# Designing a minibinder for a PHD-type domain-containing protein

The binder covers a largely helical surface near the C-terminal end of a PHD-type domain-containing protein from Henosepilachna vigintioctopunctata, where nonpolar side chains lie among acidic and basic ones. All structures here are predicted, and every binding outcome is calculated from their interfaces rather than measured.

Target: MHCVVCDKTIGKSGYKIQCRKCDGWAHLNCTNIAKDDIHDKKKIDWHCKQCRDSSTSALEEELEEEASLREKLDRCIKRRQSQIYEHSPSTQDMFKKLLKKLRAWKKR

Starting binder, 74 residues: PSRIERYADMLIRLLEYMPGVSAAEVRFFSRNLRSAVRRVLQGGSPVERRAIGVERLYDLKEMLEEFLRELENN

Folding the sequences together gives this model.
């Protein structure tokens, strides 16, 4: 396997750490993490520089997407509140489809 | 709350406001979804939780997007 920092081979017996976002590996010496911090499980949550740099911008993009989806949800709820008293065949079909997808999601 | 929990909550809100879905049905699926989300957040080794958790998150996001698109078109 290759270090995401220096792109050189990582030895099997050497100190290494795995990025929690991309699952890429790095030499411990290629990071700012001390050997003593590895033995503290609360401090193993490391992200490589590429993931940290894109994670700030990617996080902002992900939050914007989530906010956009929440706005769409709020609009759909307002529209559907006017239809609370009647069953719609298309709504029942959508509900059954959602249930099927959630069951498949749960099994995985 | 985590991102996967937030997407799960949005799916539950969607179900709560769909006409023709009983309160009992909503409660049943809410419990099952939240239980499954907790298992994803607590299951396996740290490496397995991270890899599976990201995939599981995007699956829920995709479901939400699909359903909102269908509702927008109706």

Each mutant is built from and compared with the reference, the best design so far. Mutations are always in the binder.

## 1. What comes of E to Y at position 55, R to Q at position 56 and L to F at position 60?

In the binder's fourth helix, E55 pairs with target R108, while R56 and L60 lie against target W105, R56 also through hydrogen bonding. Predicted affinity falls. The mutant cannot be placed reliably on the target, so disruption around W105 is only a guess.

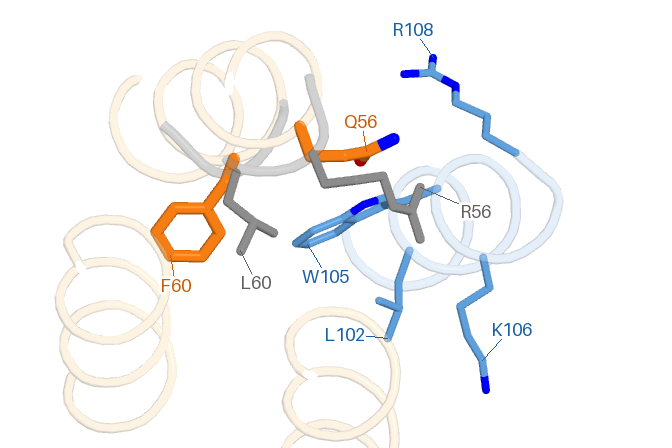
R to Q at position 56 and L to F at position 60 near target W105 and R108, with old side chains gray, new ones orange and target residues blue. Only one of the repeated predictions is pictured each time, with dashes for its possible hydrogen bonds; the description keeps to bonds found in a majority of the models.

## 2. How does D to E at position 59 fare?

Binder D59 touches target W105 and forms a salt bridge with R108. The mutation is predicted to boost binding, and the mutant becomes the reference. Glutamate keeps both contacts and adds a hydrogen bond to W105, probably thanks to its longer reach.

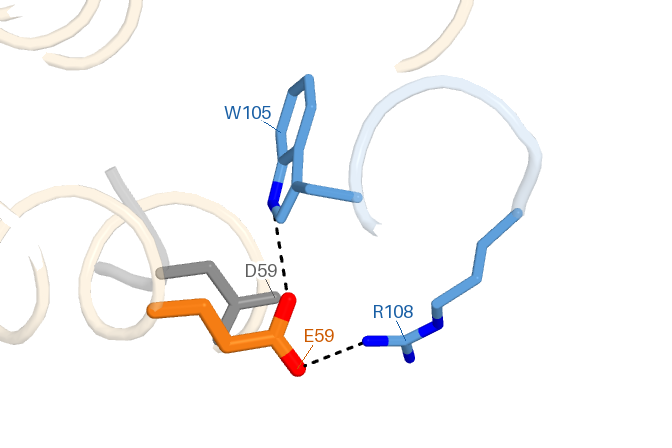
D to E at position 59, with target W105 and R108.

## 3. What does L to Y at position 14 do?

L14, in the binder's first helix, sits against target L73 and L98. Predicted affinity falls steeply. Tyrosine keeps L73, reaches I77 and hydrogen-bonds to D74, but leaves L98, while binder R13 loses its nonpolar contacts. The large, polar-tipped ring seems a poor fit for leucine's place.

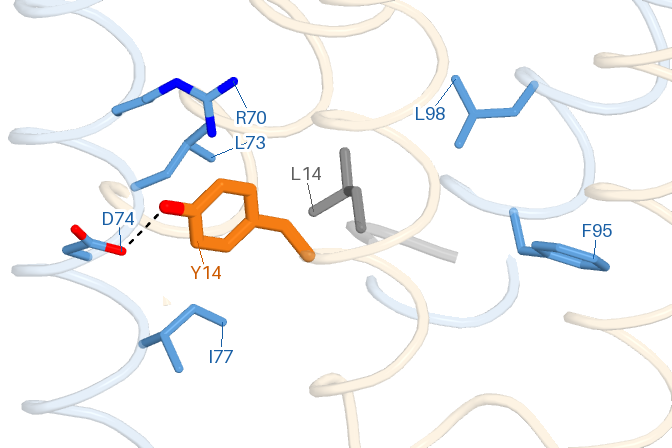
L to Y at position 14, with target L73, D74, I77 and L98.

## 4. What about R to S at position 13?

Binder R13 lies along target L73 and I77 and pairs with D74, close to the like-charged R70. This mutation is predicted to diminish binding. Serine makes no lasting contact, suggesting that the position needs a side chain long enough to reach the target helix.

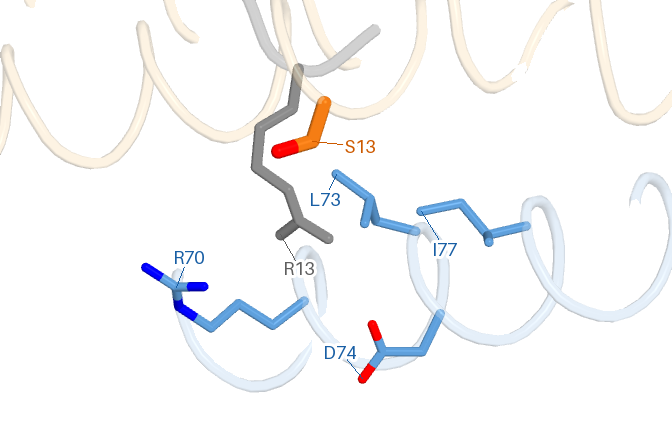
R to S at position 13, with target R70, L73, D74 and I77.

## 5. What follows from F to Y at position 67?

F67, in the binder's fourth helix, nestles against target M94, K97 and L98. Predicted affinity falls sharply. Tyrosine retains M94 and L98 but loses K97. Its hydroxyl may be costly to bury in these mostly nonpolar surroundings.

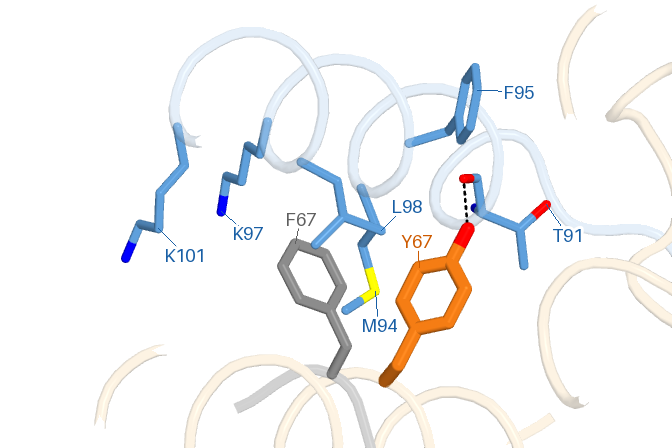
F to Y at position 67, with target M94, K97 and L98.

## 6. How do R to K at position 13, P to R at position 19 and M to I at position 63 combine?

Binder R13 meets target L73, D74 and I77, the loop residue P19 touches F95, and M63 contacts K101, L102 and W105. Predicted affinity rises, making this mutant the reference. Lysine preserves arginine's contacts, R19 keeps F95 and adds a hydrogen bond to target Q92, and I63 gives up W105. The new bond may help, but no mutation is tested alone.

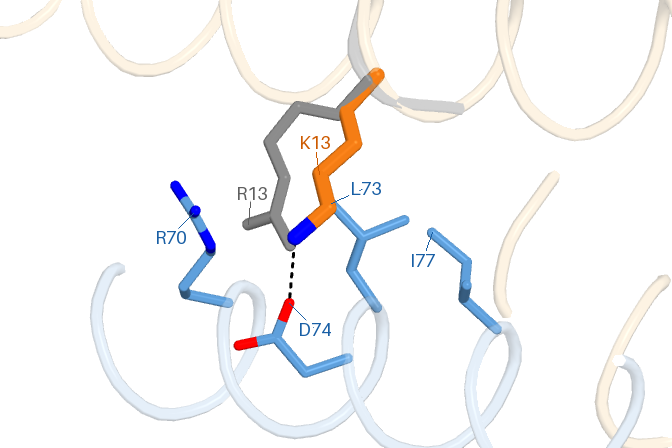
R to K at position 13, with target R70, L73, D74 and I77.

## 7. What happens with R to Y at position 6, F to N at position 29 and R to L at position 50?

Binder R6 pairs with target E66, F29 in the second helix covers L99, L102 and R103, and R50 stays clear of the target. Together the mutations are predicted to diminish binding greatly. Y6 touches E66 without a salt bridge, N29 keeps only L99, and L50 remains unengaged. Losing both charge pairing and aromatic cover could explain the result.

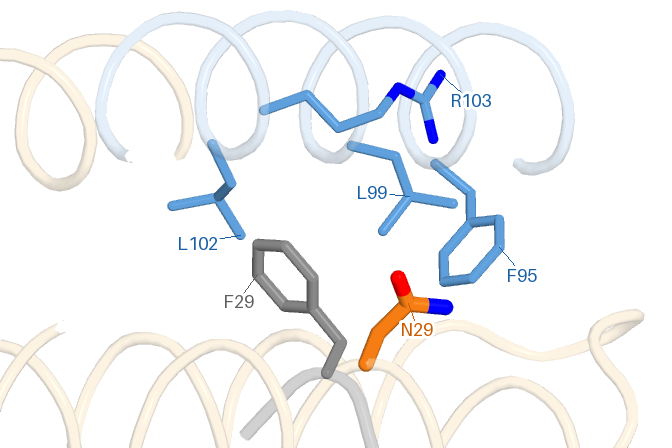
F to N at position 29, with target L99, L102 and R103.

## 8. What is the effect of R to A at position 3, Y to F at position 7 and E to D at position 59?

Binder R3 pairs with target E62 and E66, Y7 rests against E66 and L69, and E59 engages W105 and R108. Predicted affinity falls a long way. A3 loses contact, F7 keeps tyrosine's partners, and D59 retains only R108. Aspartate is also the weaker choice in mutant 2, and removing R3's charge probably adds to the cost.

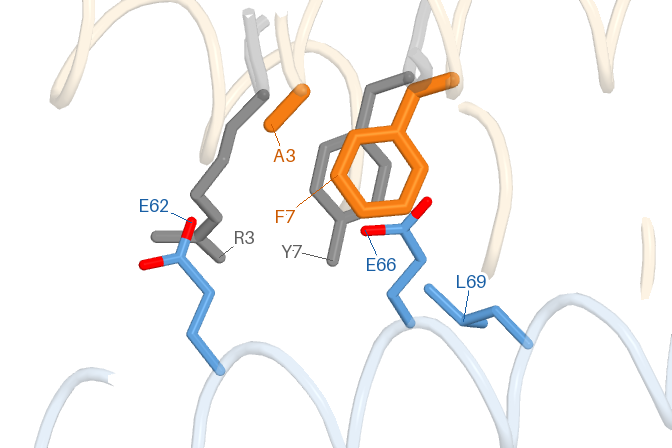
R to A at position 3 and Y to F at position 7, with target E62, E66 and L69.

## 9. Where do R to L at position 3 and L to A at positions 64 and 68 lead?

Binder R3 bridges to target E62 and E66, while L64 touches L69 and L68 touches K72 and L73. The set is predicted to diminish binding severely. The binder moves, neither alanine reaches the target, and L3 meets the glutamates without pairing. Lost nonpolar bulk and lost charge may both matter.

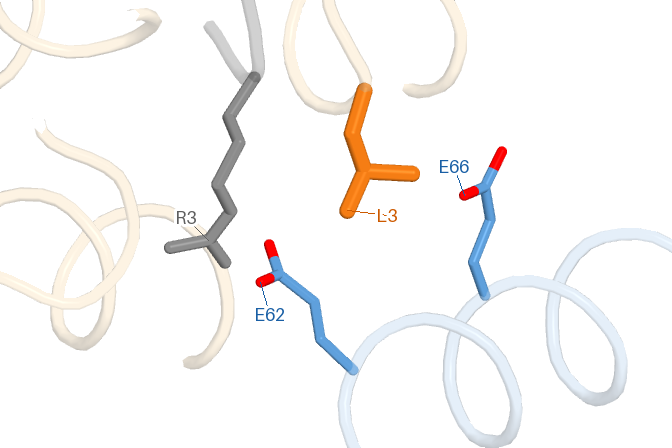
R to L at position 3, with target E62 and E66.

## 10. How do A to V at position 8 and K to Y at position 13 play out?

Binder A8 has no regular partner, while K13 contacts target L73 and I77 and pairs with D74 near R70. Predicted affinity rises, and this mutant is the new reference. The binder settles differently, with V8 against target L102 and W105, and Y13 against I77, without the salt bridge or the like-charge encounter. Added nonpolar contact plausibly helps, though the mutations' shares cannot be separated.

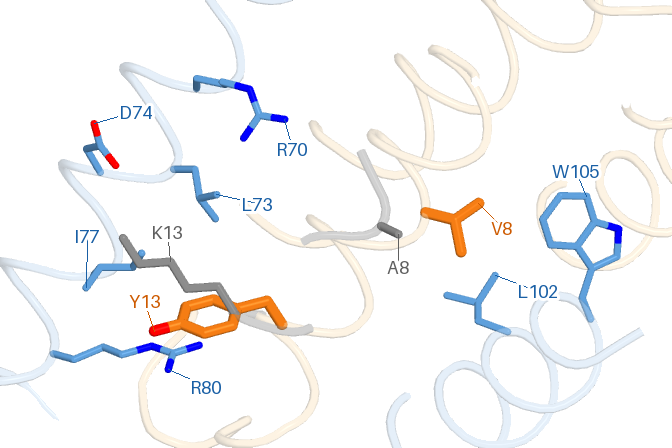
A to V at position 8 and K to Y at position 13, with target I77, L102 and W105.

## 11. What results from L to K at position 14, R to Y at position 56 and L to N at position 60?

Binder L14 touches target L73, and R56 and L60 hold W105. Predicted affinity falls drastically, and no trustworthy arrangement of the complex emerges. Charged or polar groups probably suit the leucines' nonpolar sites badly. As in mutant 1, positions 56 and 60 change together, leaving their separate roles unresolved.

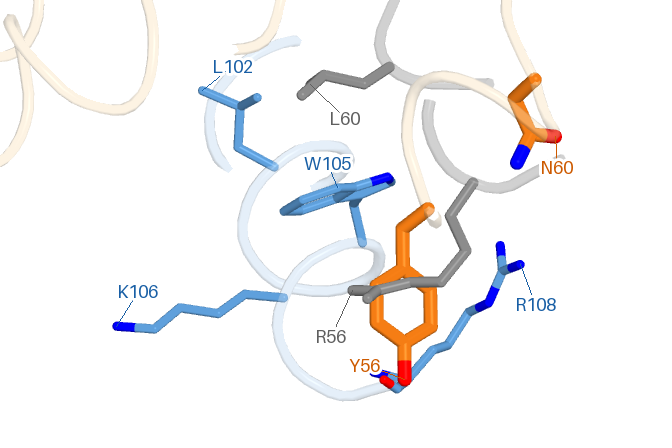
R to Y at position 56 and L to N at position 60, laid onto the reference pose near target W105 and R108.

## 12. What do Y to R at position 7 and G to N at position 20 bring?

Binder Y7 hydrogen-bonds to target E65 and touches E66 and L69, while G20's backbone bonds to R79. The pair is predicted to diminish binding substantially. R7 forms a salt bridge with E65, but binder R3 loses its own. N20 bonds instead to the backbone of target R80 and Q83. The arginines may compete, or the loop may need glycine's flexibility.

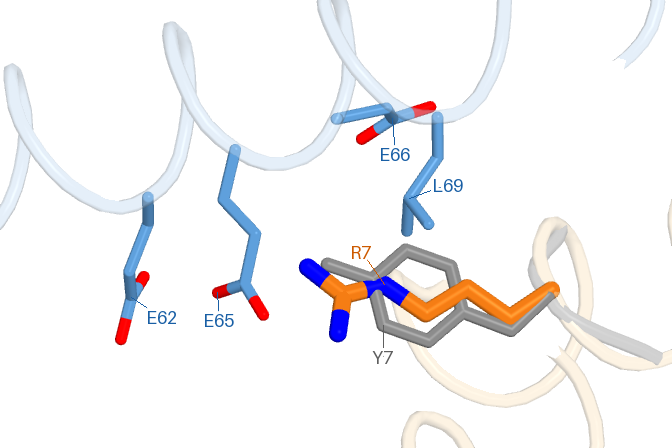
Y to R at position 7 near target E65, E66 and L69, with the old binder laid onto the new pose.

## 13. What about D to E at position 9, S to T at position 22 and V to Y at position 26?

Binder D9 pairs with target K106, S22 touches Y85, and V26 touches F95. Predicted affinity falls markedly. The binder repositions, and none of the new residues keeps hold of the target. All are larger than those they replace, so crowding is a possible cause.

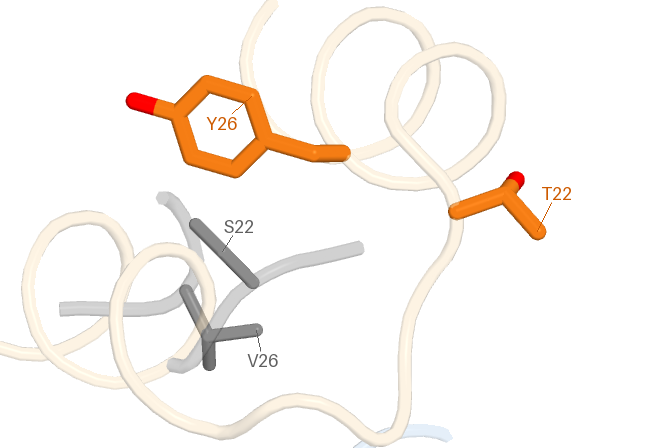
S to T at position 22 and V to Y at position 26, with the old binder laid onto the new pose and no target residue near enough to draw.

## 14. How do E to N at position 5 and I to V at position 12 turn out?

Binder E5 leans on target W105, and I12 fits against L99, L102 and R103. These mutations are predicted to diminish binding considerably. Both shorter side chains lose contact as the binder moves, suggesting that the first helix depends on reach at one or both positions.

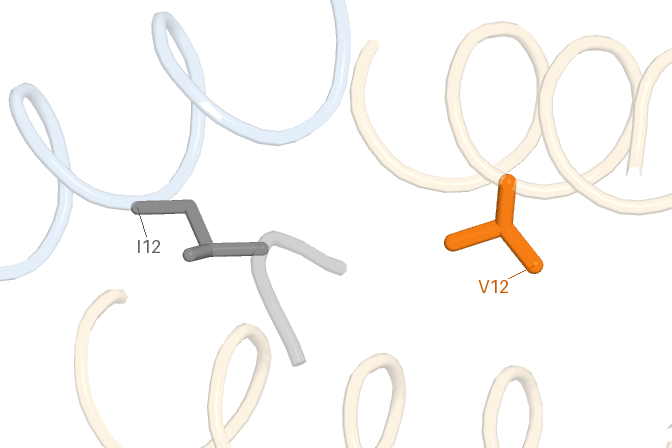
I to V at position 12, with the old binder laid onto the new pose and no target residue near enough to draw.

## 15. What comes of R to K at position 19 and E to D at position 59?

Binder R19 now rests against target I84 and bonds backbone to backbone with Y85, while E59 pairs with R108. Predicted affinity falls heavily. The binder is displaced and K19 merely grazes target H87, though D59 keeps the salt bridge. The loop's lost grip may matter, but aspartate could share the blame.

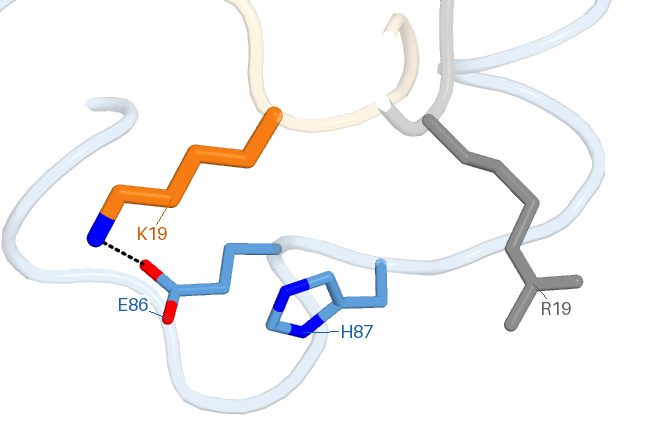
R to K at position 19 near target E86 and H87, with the old binder laid onto the new pose.

## 16. What does R to K at position 39 do?

R39, in the binder's second helix, forms a salt bridge with target E65. Predicted affinity holds about level, and the reference stays. Lysine makes the same bridge, so either positive side chain appears to serve, although binder R3 and Y7 lose touch with E65.

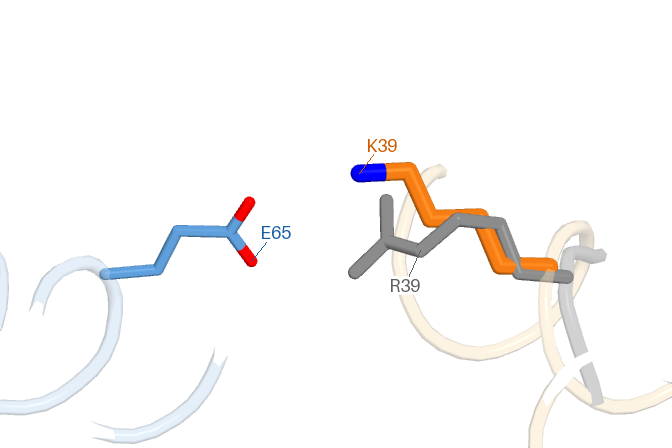
R to K at position 39, with target E65.

## What does this target want from a binder?

The best design is mutant 10, with predicted affinity far above the start and a confidently modelled interface. It carries A to V at position 8, R to Y at position 13, P to R at position 19, D to E at position 59 and M to I at position 63.

Final binder: PSRIERYVDMLIYLLEYMRGVSAAEVRFFSRNLRSAVRRVLQGGSPVERRAIGVERLYELKEILEEFLRELENN

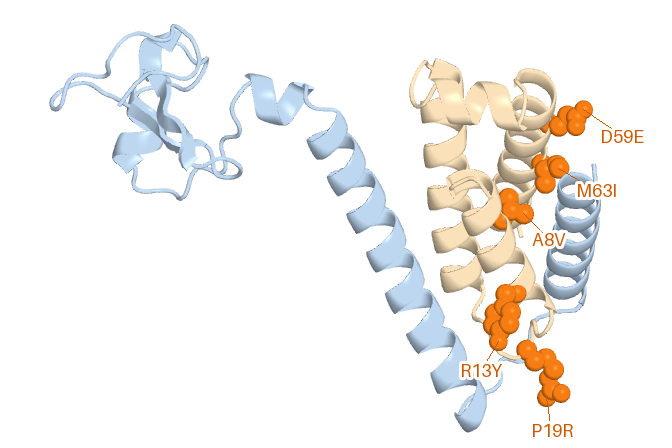
The final complex, with the target pale blue, the binder pale orange and side chains that differ from the start as orange spheres.

The predictions favor nonpolar cover for the target's hydrophobic residues: binder V8 and I12 at L102, L14 at L73, L60 at W105, and F67 at M94 and L98. They also favor a large side chain at position 13 reaching target I77, and the loop with R19 and G20 retained.

Around this core, they favor complementary charges: binder R3, R6 and either arginine or lysine at position 39 facing target E62, E65 and E66, and E59 facing R108, beside R56's hydrogen bonding to W105.

Single mutations argue against tyrosine at positions 14 and 67, serine at 13 and aspartate at 59. Combined mutations argue, less certainly, against shrinking nonpolar contact residues, making them polar or removing the first helix's arginines at positions 3 and 6.